A nanobody against the UPF0235 protein BegalDRAFT_0095

A site assembled from strands, a helix and loops poses a mixed chemical problem: a binder must cover greasy side chains while leaving nearby charges and backbone groups with partners or access to water. Here the site belonged to BegalDRAFT_0095, a UPF0235 protein from Gammaproteobacteria, and the binder was a nanobody. All structures and binding effects described here were computed, and none was measured.

Target sequence: MTFYRWDGADLILSVHVQPRASQTNIVGVHQDRLKIRTTATPVDGQANAELIKLLAKTFGVAKSHITLLQGDTSREKRFKIQSPRQLPPFIEKNE

Starting nanobody: QVQLQESGGGLVQAGGSLRLSCAASGNTSDTNIMGWYRQAPGKEREFVAAITLDGDTKYADSVKGRFTISRDNAKNTVYLQMNSLKPEDTAVYYCASTLLGYWGQGTQVTVSS

In silico complex, binder last:
């Protein structure tokens, strides 16, 4: 029961988006999803770009290593992060 | 920018307790995820505990059940309550904003047997 799983060296994240915040930040866990606040709405794609920017910084990878797998216009999104170079404390390494 | 100031370290006998504090000042949006890390002599810095703005916590296995992380959002302060201390807990303890890479200067905890 977790918001992430490993697919080889790649990380799959399940995300719940909370829109119209003052800043885009990872804020917690919500129903087995990583809760992220964002300044944009989830329905117009700008949220996706802001989320990718945040995730790239968080996991130490280029934006091109992050793929939106599901939830293009949904609050419930899933991302693939290729070979993350750093992990926040809530994600355990693949071993 | 956020500035982090640790306090509460010291010398304590094994089995004792200490409470560390980390006061954050500046841009509080940079403190939504906070953590404690420690570095013992000759070792790499290691994760101890983390807490989110919403109160979710995570602990290293070596401290689970003995240490408790908490926060007071009104004071922008994060705490680490350390109980049942062991000599292997001896280290410099650092408060960190784990998302943005901001670190305090550290506070020494020494546990004597």
């Amino acid at each position: 029961m977790t918001f992430y799983r490993w697919d080889g060296a790649d990380l799959i994240l399940s995300v719940h988006v909370q829109p119209r915040a003052s800043q885009t930040n990872i804020v917690g866990v919500h129903q087995d999803r990583l809760k992220i606040r964002t300044t944009a709405t989830p329905v117009d794609g700008q949220a996706n770009a802001e989320l990718i920017k945040l995730l790239a910084k968080t996991f130490g990878v280029a934006k091109s290593h992050i793929t939106l797998l599901q939830g293009d216009t949904s609050r419930e999104k899933r991302f693939k992060i290729q070979s993350p170079r750093q992990l926040p404390p809530f994600i355990e390494k693949n071993e | 920018q956020v500035q982090l100031q640790e306090s509460g370290g010291g010398l304590v006998q094994a089995g004792g307790s200490l409470r560390l504090s980390c006061a954050a000042s500046g841009n509080t949006s940079d403190t939504n995820i906070m953590g404690w890390y420690r570095q013992a002599p000759g070792k790499e810095r290691e994760f101890v505990a983390a807490i989110t703005l919403d109160g979710d916590t995570k602990y290293a296995d070596s401290v689970k059940g003995r240490f408790t992380i908490s926060r007071d959002n009104a004071k922008n302060t994060v705490y680490l309550q350390m109980n049942s201390l062991k000599p292997e807990d001896t280290a410099v303890y650092y408060c960190a904003s784990t998302l943005l890479g901001y670190w305090g200067q550290g506070t020494q905890v020494t546990v004597s047997s």

Numbering runs sequentially along each chain, without an antibody scheme. Replacements always belong to the nanobody, and each design was made from the running best and compared with it.

The first design, Asp54Glu, lengthened a CDR2 side chain that formed a salt bridge with target Lys35. The predicted effect was negative, and no reliable binding mode emerged. Since the charge was preserved, the extra reach or flexibility of glutamate may have fitted poorly.

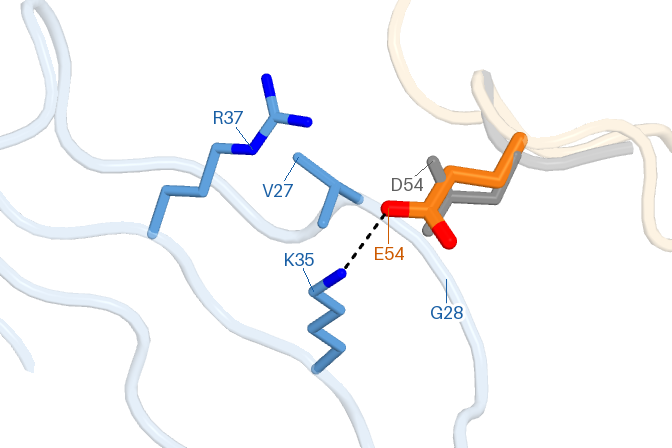
Asp54Glu near target Val27, Gly28 and Lys35, with the old side chain gray, the new one orange and target residues blue. Only one of the repeated predictions is pictured each time, with dashes for its possible hydrogen bonds; the text follows the consensus of the predictions, so the two can differ.

Ser29Gln in CDR1 was paired with Leu99Tyr in CDR3. The serine had grazed target Gln23 and Asn25, while the leucine lay against target Ile26 and Thr58. The pair was expected to enhance affinity and became the running best. Gln29 made little contact, but Tyr99 rested on Lys57 and Thr58 of the target helix and hydrogen-bonded through its backbone to target Gln86. Nanobody Asp30 gained a salt bridge to target Lys57, while Thr98 lost its packing on target Pro89. The broad ring plausibly helped, though its contribution was not isolated.

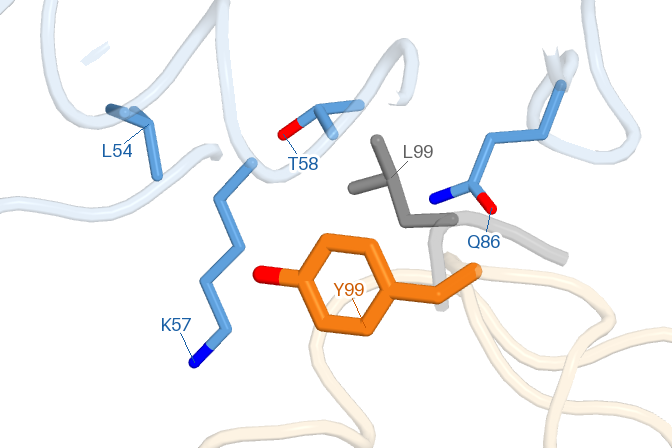
Leu99Tyr with target Leu54, Lys57, Thr58 and Gln86.

Asn32Tyr, Ile51Tyr, Thr52Val and Leu53Asn came together. On the target, Asn32 had contacted Asn25, Ile51 had brushed Phe90, Thr52 had met Gly28 and Phe90, and Leu53 had covered Val27. The predicted effect was strongly negative, with no dependable model of the complex. Crowding by the tyrosines or loss of the leucine's hydrophobic cover could have been responsible.

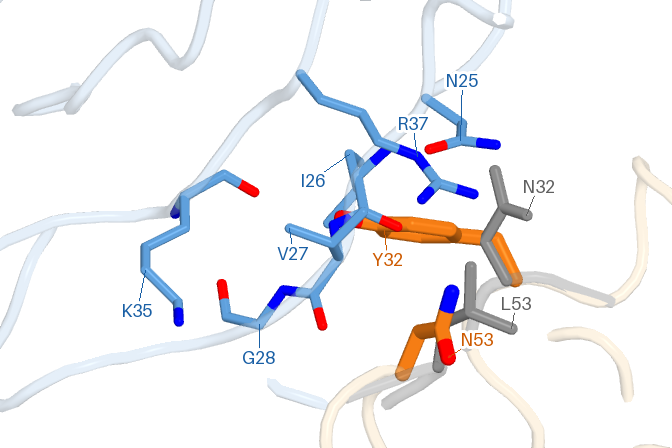
Asn32Tyr and Leu53Asn superposed beside target Asn25, Ile26 and Val27.

Another design combined Asn32Leu, Thr52Lys, Lys58Thr and Leu100Asp. Besides the contacts of Asn32 and Thr52, this involved Lys58, which lay on target Phe90 and paired with target Glu92, and Leu100, which skimmed target Leu87. Affinity was expected to fall sharply, and the nanobody could not be placed reliably. Removing a salt bridge while putting charges beside nonpolar surface was a likely cost.

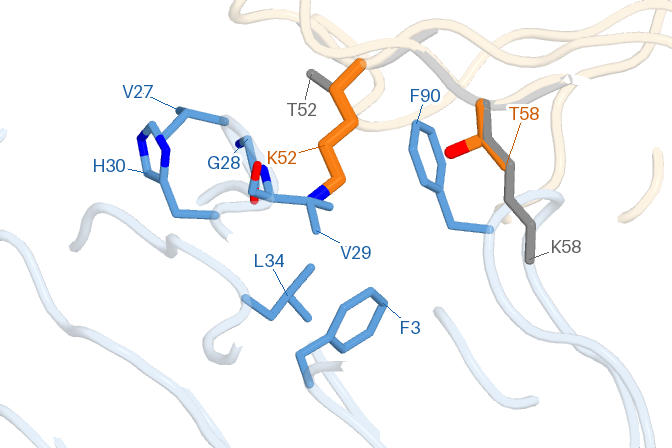
Thr52Lys and Lys58Thr superposed near target Gly28, Val29 and Phe90.

Asp30Thr and Asp54Leu replaced the partners of target Lys57 and Lys35, respectively. Asp54 also lay along target Val27 and Gly28, with a main-chain hydrogen bond to Val27. This design had a large negative predicted effect and no convincing pose. Giving up both salt bridges at once may have been too much.

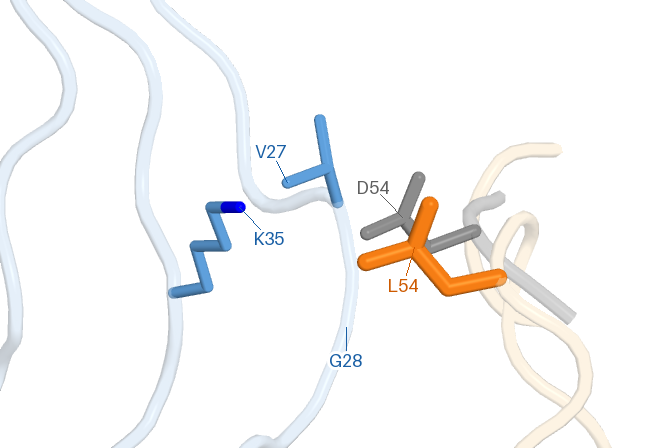
Asp54Leu with target Val27, Gly28 and Lys35.

Asn32Gly, on its own, removed the CDR1 side chain resting on target Asn25. It was expected to enhance affinity and was carried forward. Gly32 only grazed target Asn25 and Ile26, and nanobody Asp56 lost its packing on target Gly28, so contacts did not explain the gain. Glycine may have let the loop settle more comfortably beside the strand.

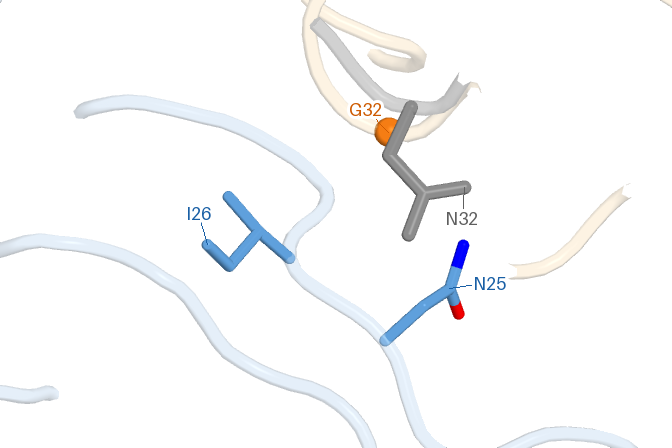
Asn32Gly beside target Asn25 and Ile26.

Asp54Leu was then combined with Thr98Leu. Asp54 still paired with target Lys35, and Thr98 lightly touched target Ile26, Thr58, Pro88 and Pro89. The combination was expected to reduce affinity greatly, and its placement was uncertain. The lost salt bridge, extra bulk in an enclosed spot, or both could account for this.

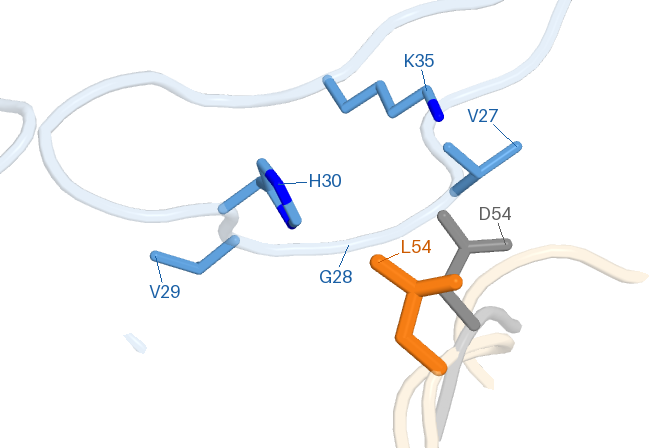
Asp54Leu near target Val27, Gly28, Val29 and Lys35.

Ile33Ser changed a CDR1 residue nestled against target Ile26, Pro89 and Phe90. The predicted effect was strongly negative, and no trustworthy complex formed in the model. A small polar serine presumably could not fill this hydrophobic junction between strand and loop.

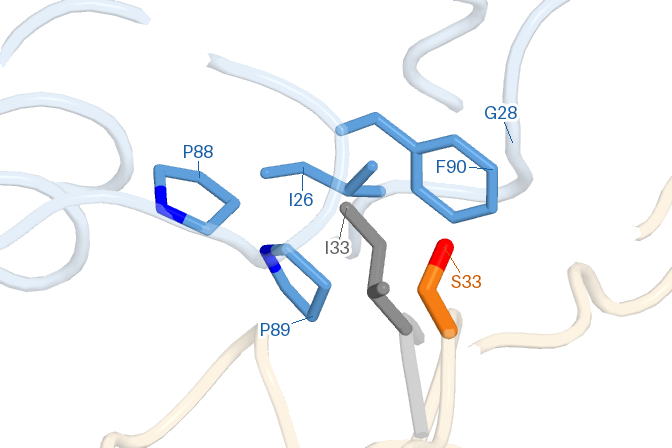
Ile33Ser among target Ile26, Pro88, Pro89 and Phe90.

Asp30Glu, Asp54Leu, Asp56Gln and Leu100Pro were made together. Asp30 and Asp54 held their salt bridges, Asp56 lay on target Val29 and hydrogen-bonded to its backbone, and Leu100 now contacted target Leu87 and Pro89. The predicted effect was positive, making this the running best. Both salt bridges disappeared, but Leu54 covered target Val27 and Gly28, and Gln56 kept the Val29 contacts. The backbones of nanobody Glu30 and Thr31 bonded to target Asn25, and that of Gln29 to target Arg37. Pro100 just reached target Thr24, and Tyr99 left target Thr58. New hydrogen bonds may have compensated for the lost ion pairs, and Leu54 evidently could be accommodated in the right company.

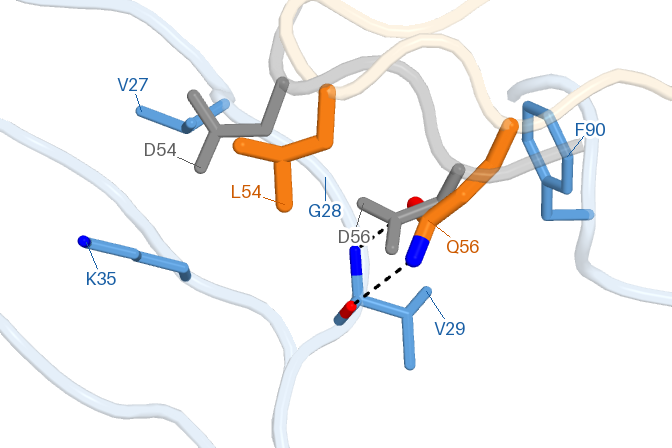
Asp54Leu and Asp56Gln with target Val27, Gly28, Val29 and Lys35.

Thr57Val and Tyr99Met followed. Thr57 had scarcely touched target Phe90, whereas Tyr99 now spanned target Thr24, Leu54 and Lys57. A large reduction in affinity was expected. Val57 remained marginal and Met99 only brushed target Lys57. Although Pro100 picked up packing on that lysine, the backbone bonds from Gln29 and Glu30 were lost. Methionine probably could not match the ring's coverage.

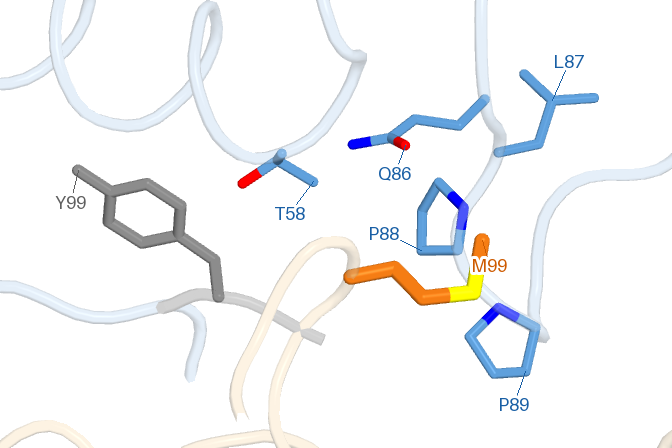
Tyr99Met in superposed models, with target Thr58, Gln86, Leu87 and Pro89.

Thr31Asp and Tyr99Lys altered a residue whose backbone bonded to target Asn25, together with the same helix-facing ring. Here the predicted effect was heavily negative. Neither new residue kept a steady contact, and Gln29 lost its bond to target Arg37. Lysine would plausibly be unwelcome beside the target's Leu54 and positively charged Lys57, though the aspartate may also have contributed.

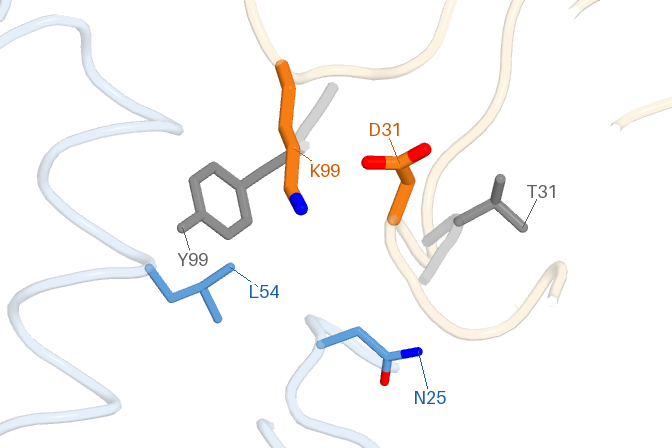
Tyr99Lys and Thr31Asp in superposed models, with target Asn25 and Leu54.

Next came Gln29Asn, Glu30Asp and Gly101Arg. Gln29 had rested on target Gln23 and bonded through its backbone to target Asn25 and Arg37, Glu30 had bonded to Asn25, and Gly101 had no steady partner. These replacements were expected to enhance affinity and were kept. Asp30 formed a salt bridge with target Arg37, while Asn29 only skimmed Gln23, Arg101 made no lasting contact, and Thr31 lost its bond to Asn25. The ion pair was the most visible candidate for the gain.

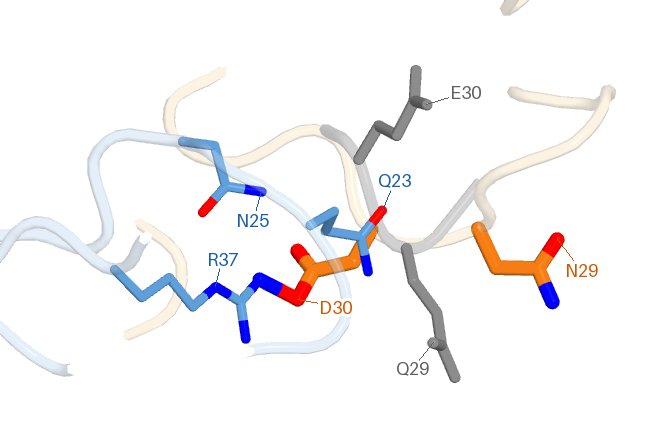
Glu30Asp and Gln29Asn in superposed models, with target Gln23, Asn25 and Arg37.

Gln56Asp restored the starting residue where glutamine both lay on target Val29 and bonded to its backbone. This single replacement was expected to reduce affinity substantially. Aspartate kept the hydrogen bond but not the packing. Nanobody Ile33 also lost a main-chain bond to target Ile26, although Lys58 gained contact with target Pro89. In this setting the longer, neutral glutamine apparently suited the strand better.

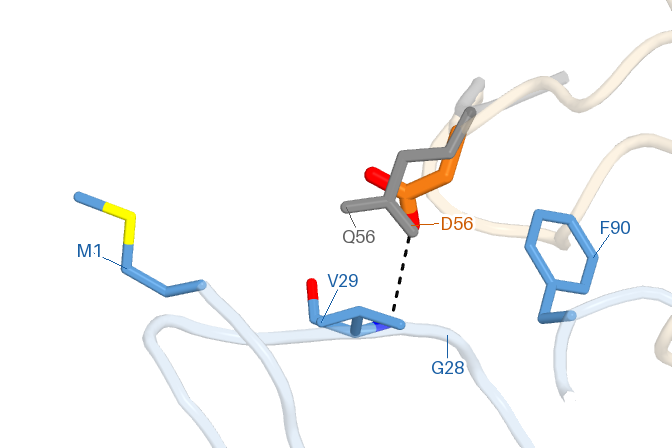
Gln56Asp with target Gly28, Val29 and Phe90.

Thr52Lys was paired with Leu53Gly. Thr52 sat against target Gly28 and Phe90, and Leu53 covered target Val27 while pairing with its backbone. The predicted effect was large and negative, leaving no credible binding mode. Lysine may have crowded the site, while glycine would have removed cover and loosened the loop.

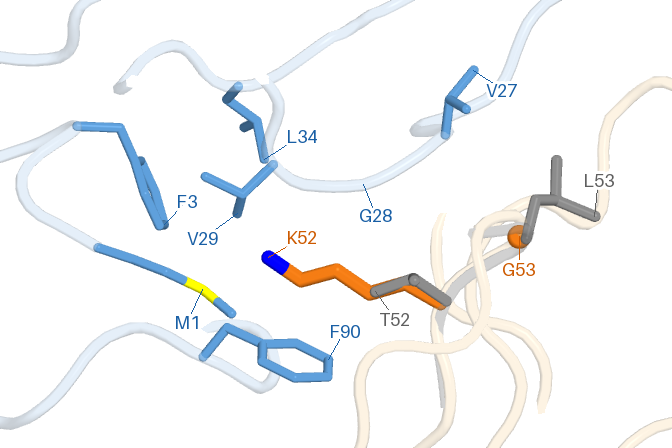
Thr52Lys and Leu53Gly superposed near target Val27, Gly28 and Phe90.

Ile33Tyr, Ile51Arg and Lys58Arg all changed neighbors of target Phe90: Ile33 in the hydrophobic junction, Ile51 at its margin, and Lys58, the partner of target Glu92. Together they were expected to reduce affinity severely, and the complex was not reliably modelled. Tyrosine may have overfilled the junction, but either arginine could share the blame.

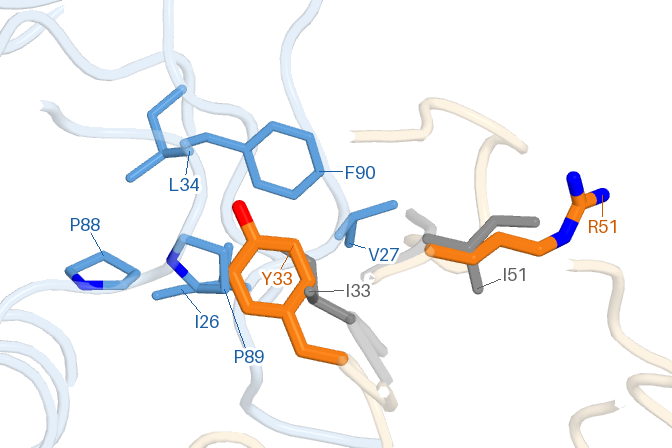
Ile33Tyr and Ile51Arg near target Ile26, Pro89 and Phe90.

Asn29Phe, Thr98Ile and Tyr99Leu replaced two lightly engaged residues and the ring lying on target Thr24, Leu54 and Lys57. The predicted effect was markedly negative. Phe29 barely reached target Gln23, Ile98 met target Pro89, and Leu99 contacted target Ile26 and Leu54. The new hydrophobic contacts seemingly did not make up for the tyrosine's reach to Thr24 and Lys57.

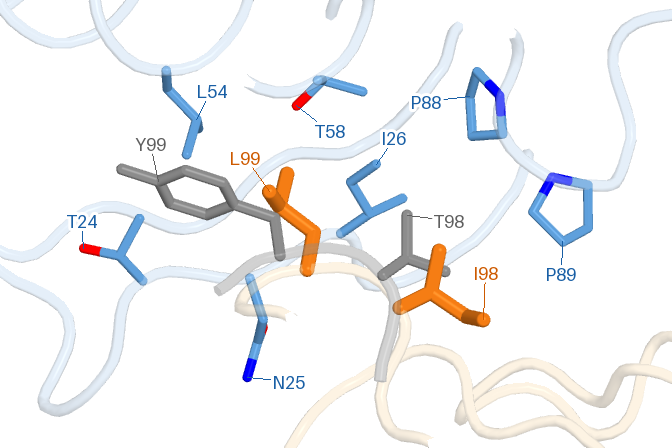
Tyr99Leu and Thr98Ile with target Thr24, Ile26, Leu54 and Pro89.

Asn29Asp, Gly32Tyr, Leu53Ala and Thr57Ala were combined. Of the old residues, only Leu53, on target Val27, made more than glancing contact. A steep loss of affinity was expected, and no pose was dependable. Bulk at position 32 and reduced cover of Val27 were both plausible causes.

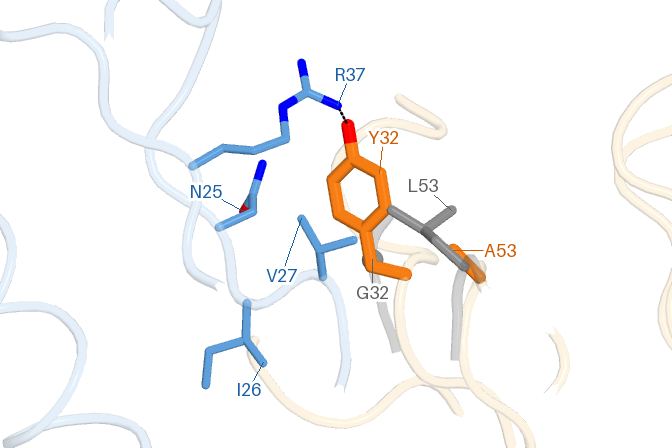
Gly32Tyr and Leu53Ala with target Asn25, Ile26 and Val27.

Ile33Leu and Tyr99Arg changed the residue against target Ile26, Pro89 and Phe90 and the ring against the helix. The predicted effect was strongly negative, with the binding mode unresolved. Leucine's different branching may have fitted poorly, or arginine may have been repelled by target Lys57.

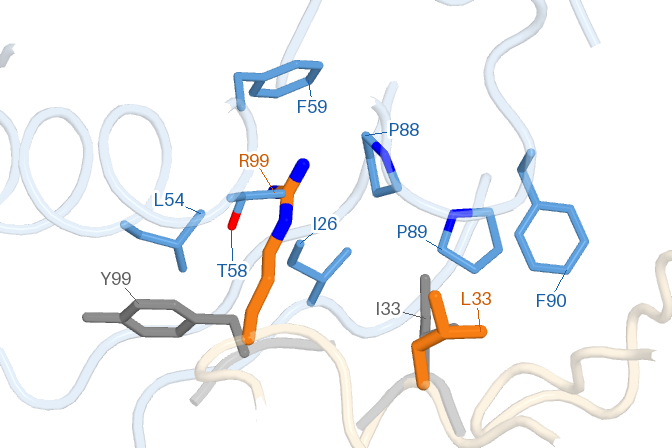
Tyr99Arg and Ile33Leu superposed near target Ile26, Leu54, Pro89 and Phe90.

The best design overall was therefore the one that introduced Gln29Asn, Glu30Asp and Gly101Arg. Relative to the start it carried Ser29Asn, Asn32Gly, Asp54Leu, Asp56Gln, Leu99Tyr, Leu100Pro and Gly101Arg. It was expected to enhance affinity greatly, and its interface was modelled with confidence.

Final nanobody: QVQLQESGGGLVQAGGSLRLSCAASGNTNDTGIMGWYRQAPGKEREFVAAITLLGQTKYADSVKGRFTISRDNAKNTVYLQMNSLKPEDTAVYYCASTYPRYWGQGTQVTVSS

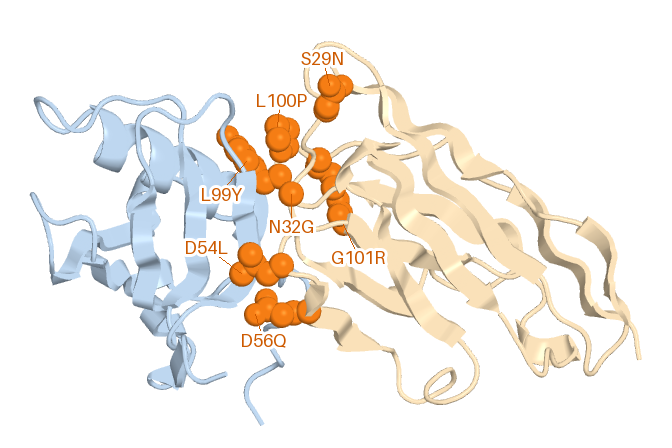
The final complex, with the target pale blue, the nanobody pale orange and side chains that differ from the start as orange spheres.

The predictions favor a binder that covers the target's Ile26, Pro89 and Phe90 with a closely fitted nonpolar surface, supplied here by Ile33, Phe47, Ala50 and Thr52. Along the target strand, they favor main-chain pairing from positions 33 and 53, leucines at 53 and 54 over target Val27, glutamine at 56 against target Val29, and glycine at 32. Tyrosine at 99 suits the helix face, while Asp30 and Lys58 complement target Arg37 and Glu92. The predictions argue against shrinking Ile33 or returning to aspartate at 56. Less directly, because those replacements came in groups, they discourage bulk at 32, 33 and 98, lysine at 52, a smaller residue at 53, and an aliphatic or positively charged side chain at 99.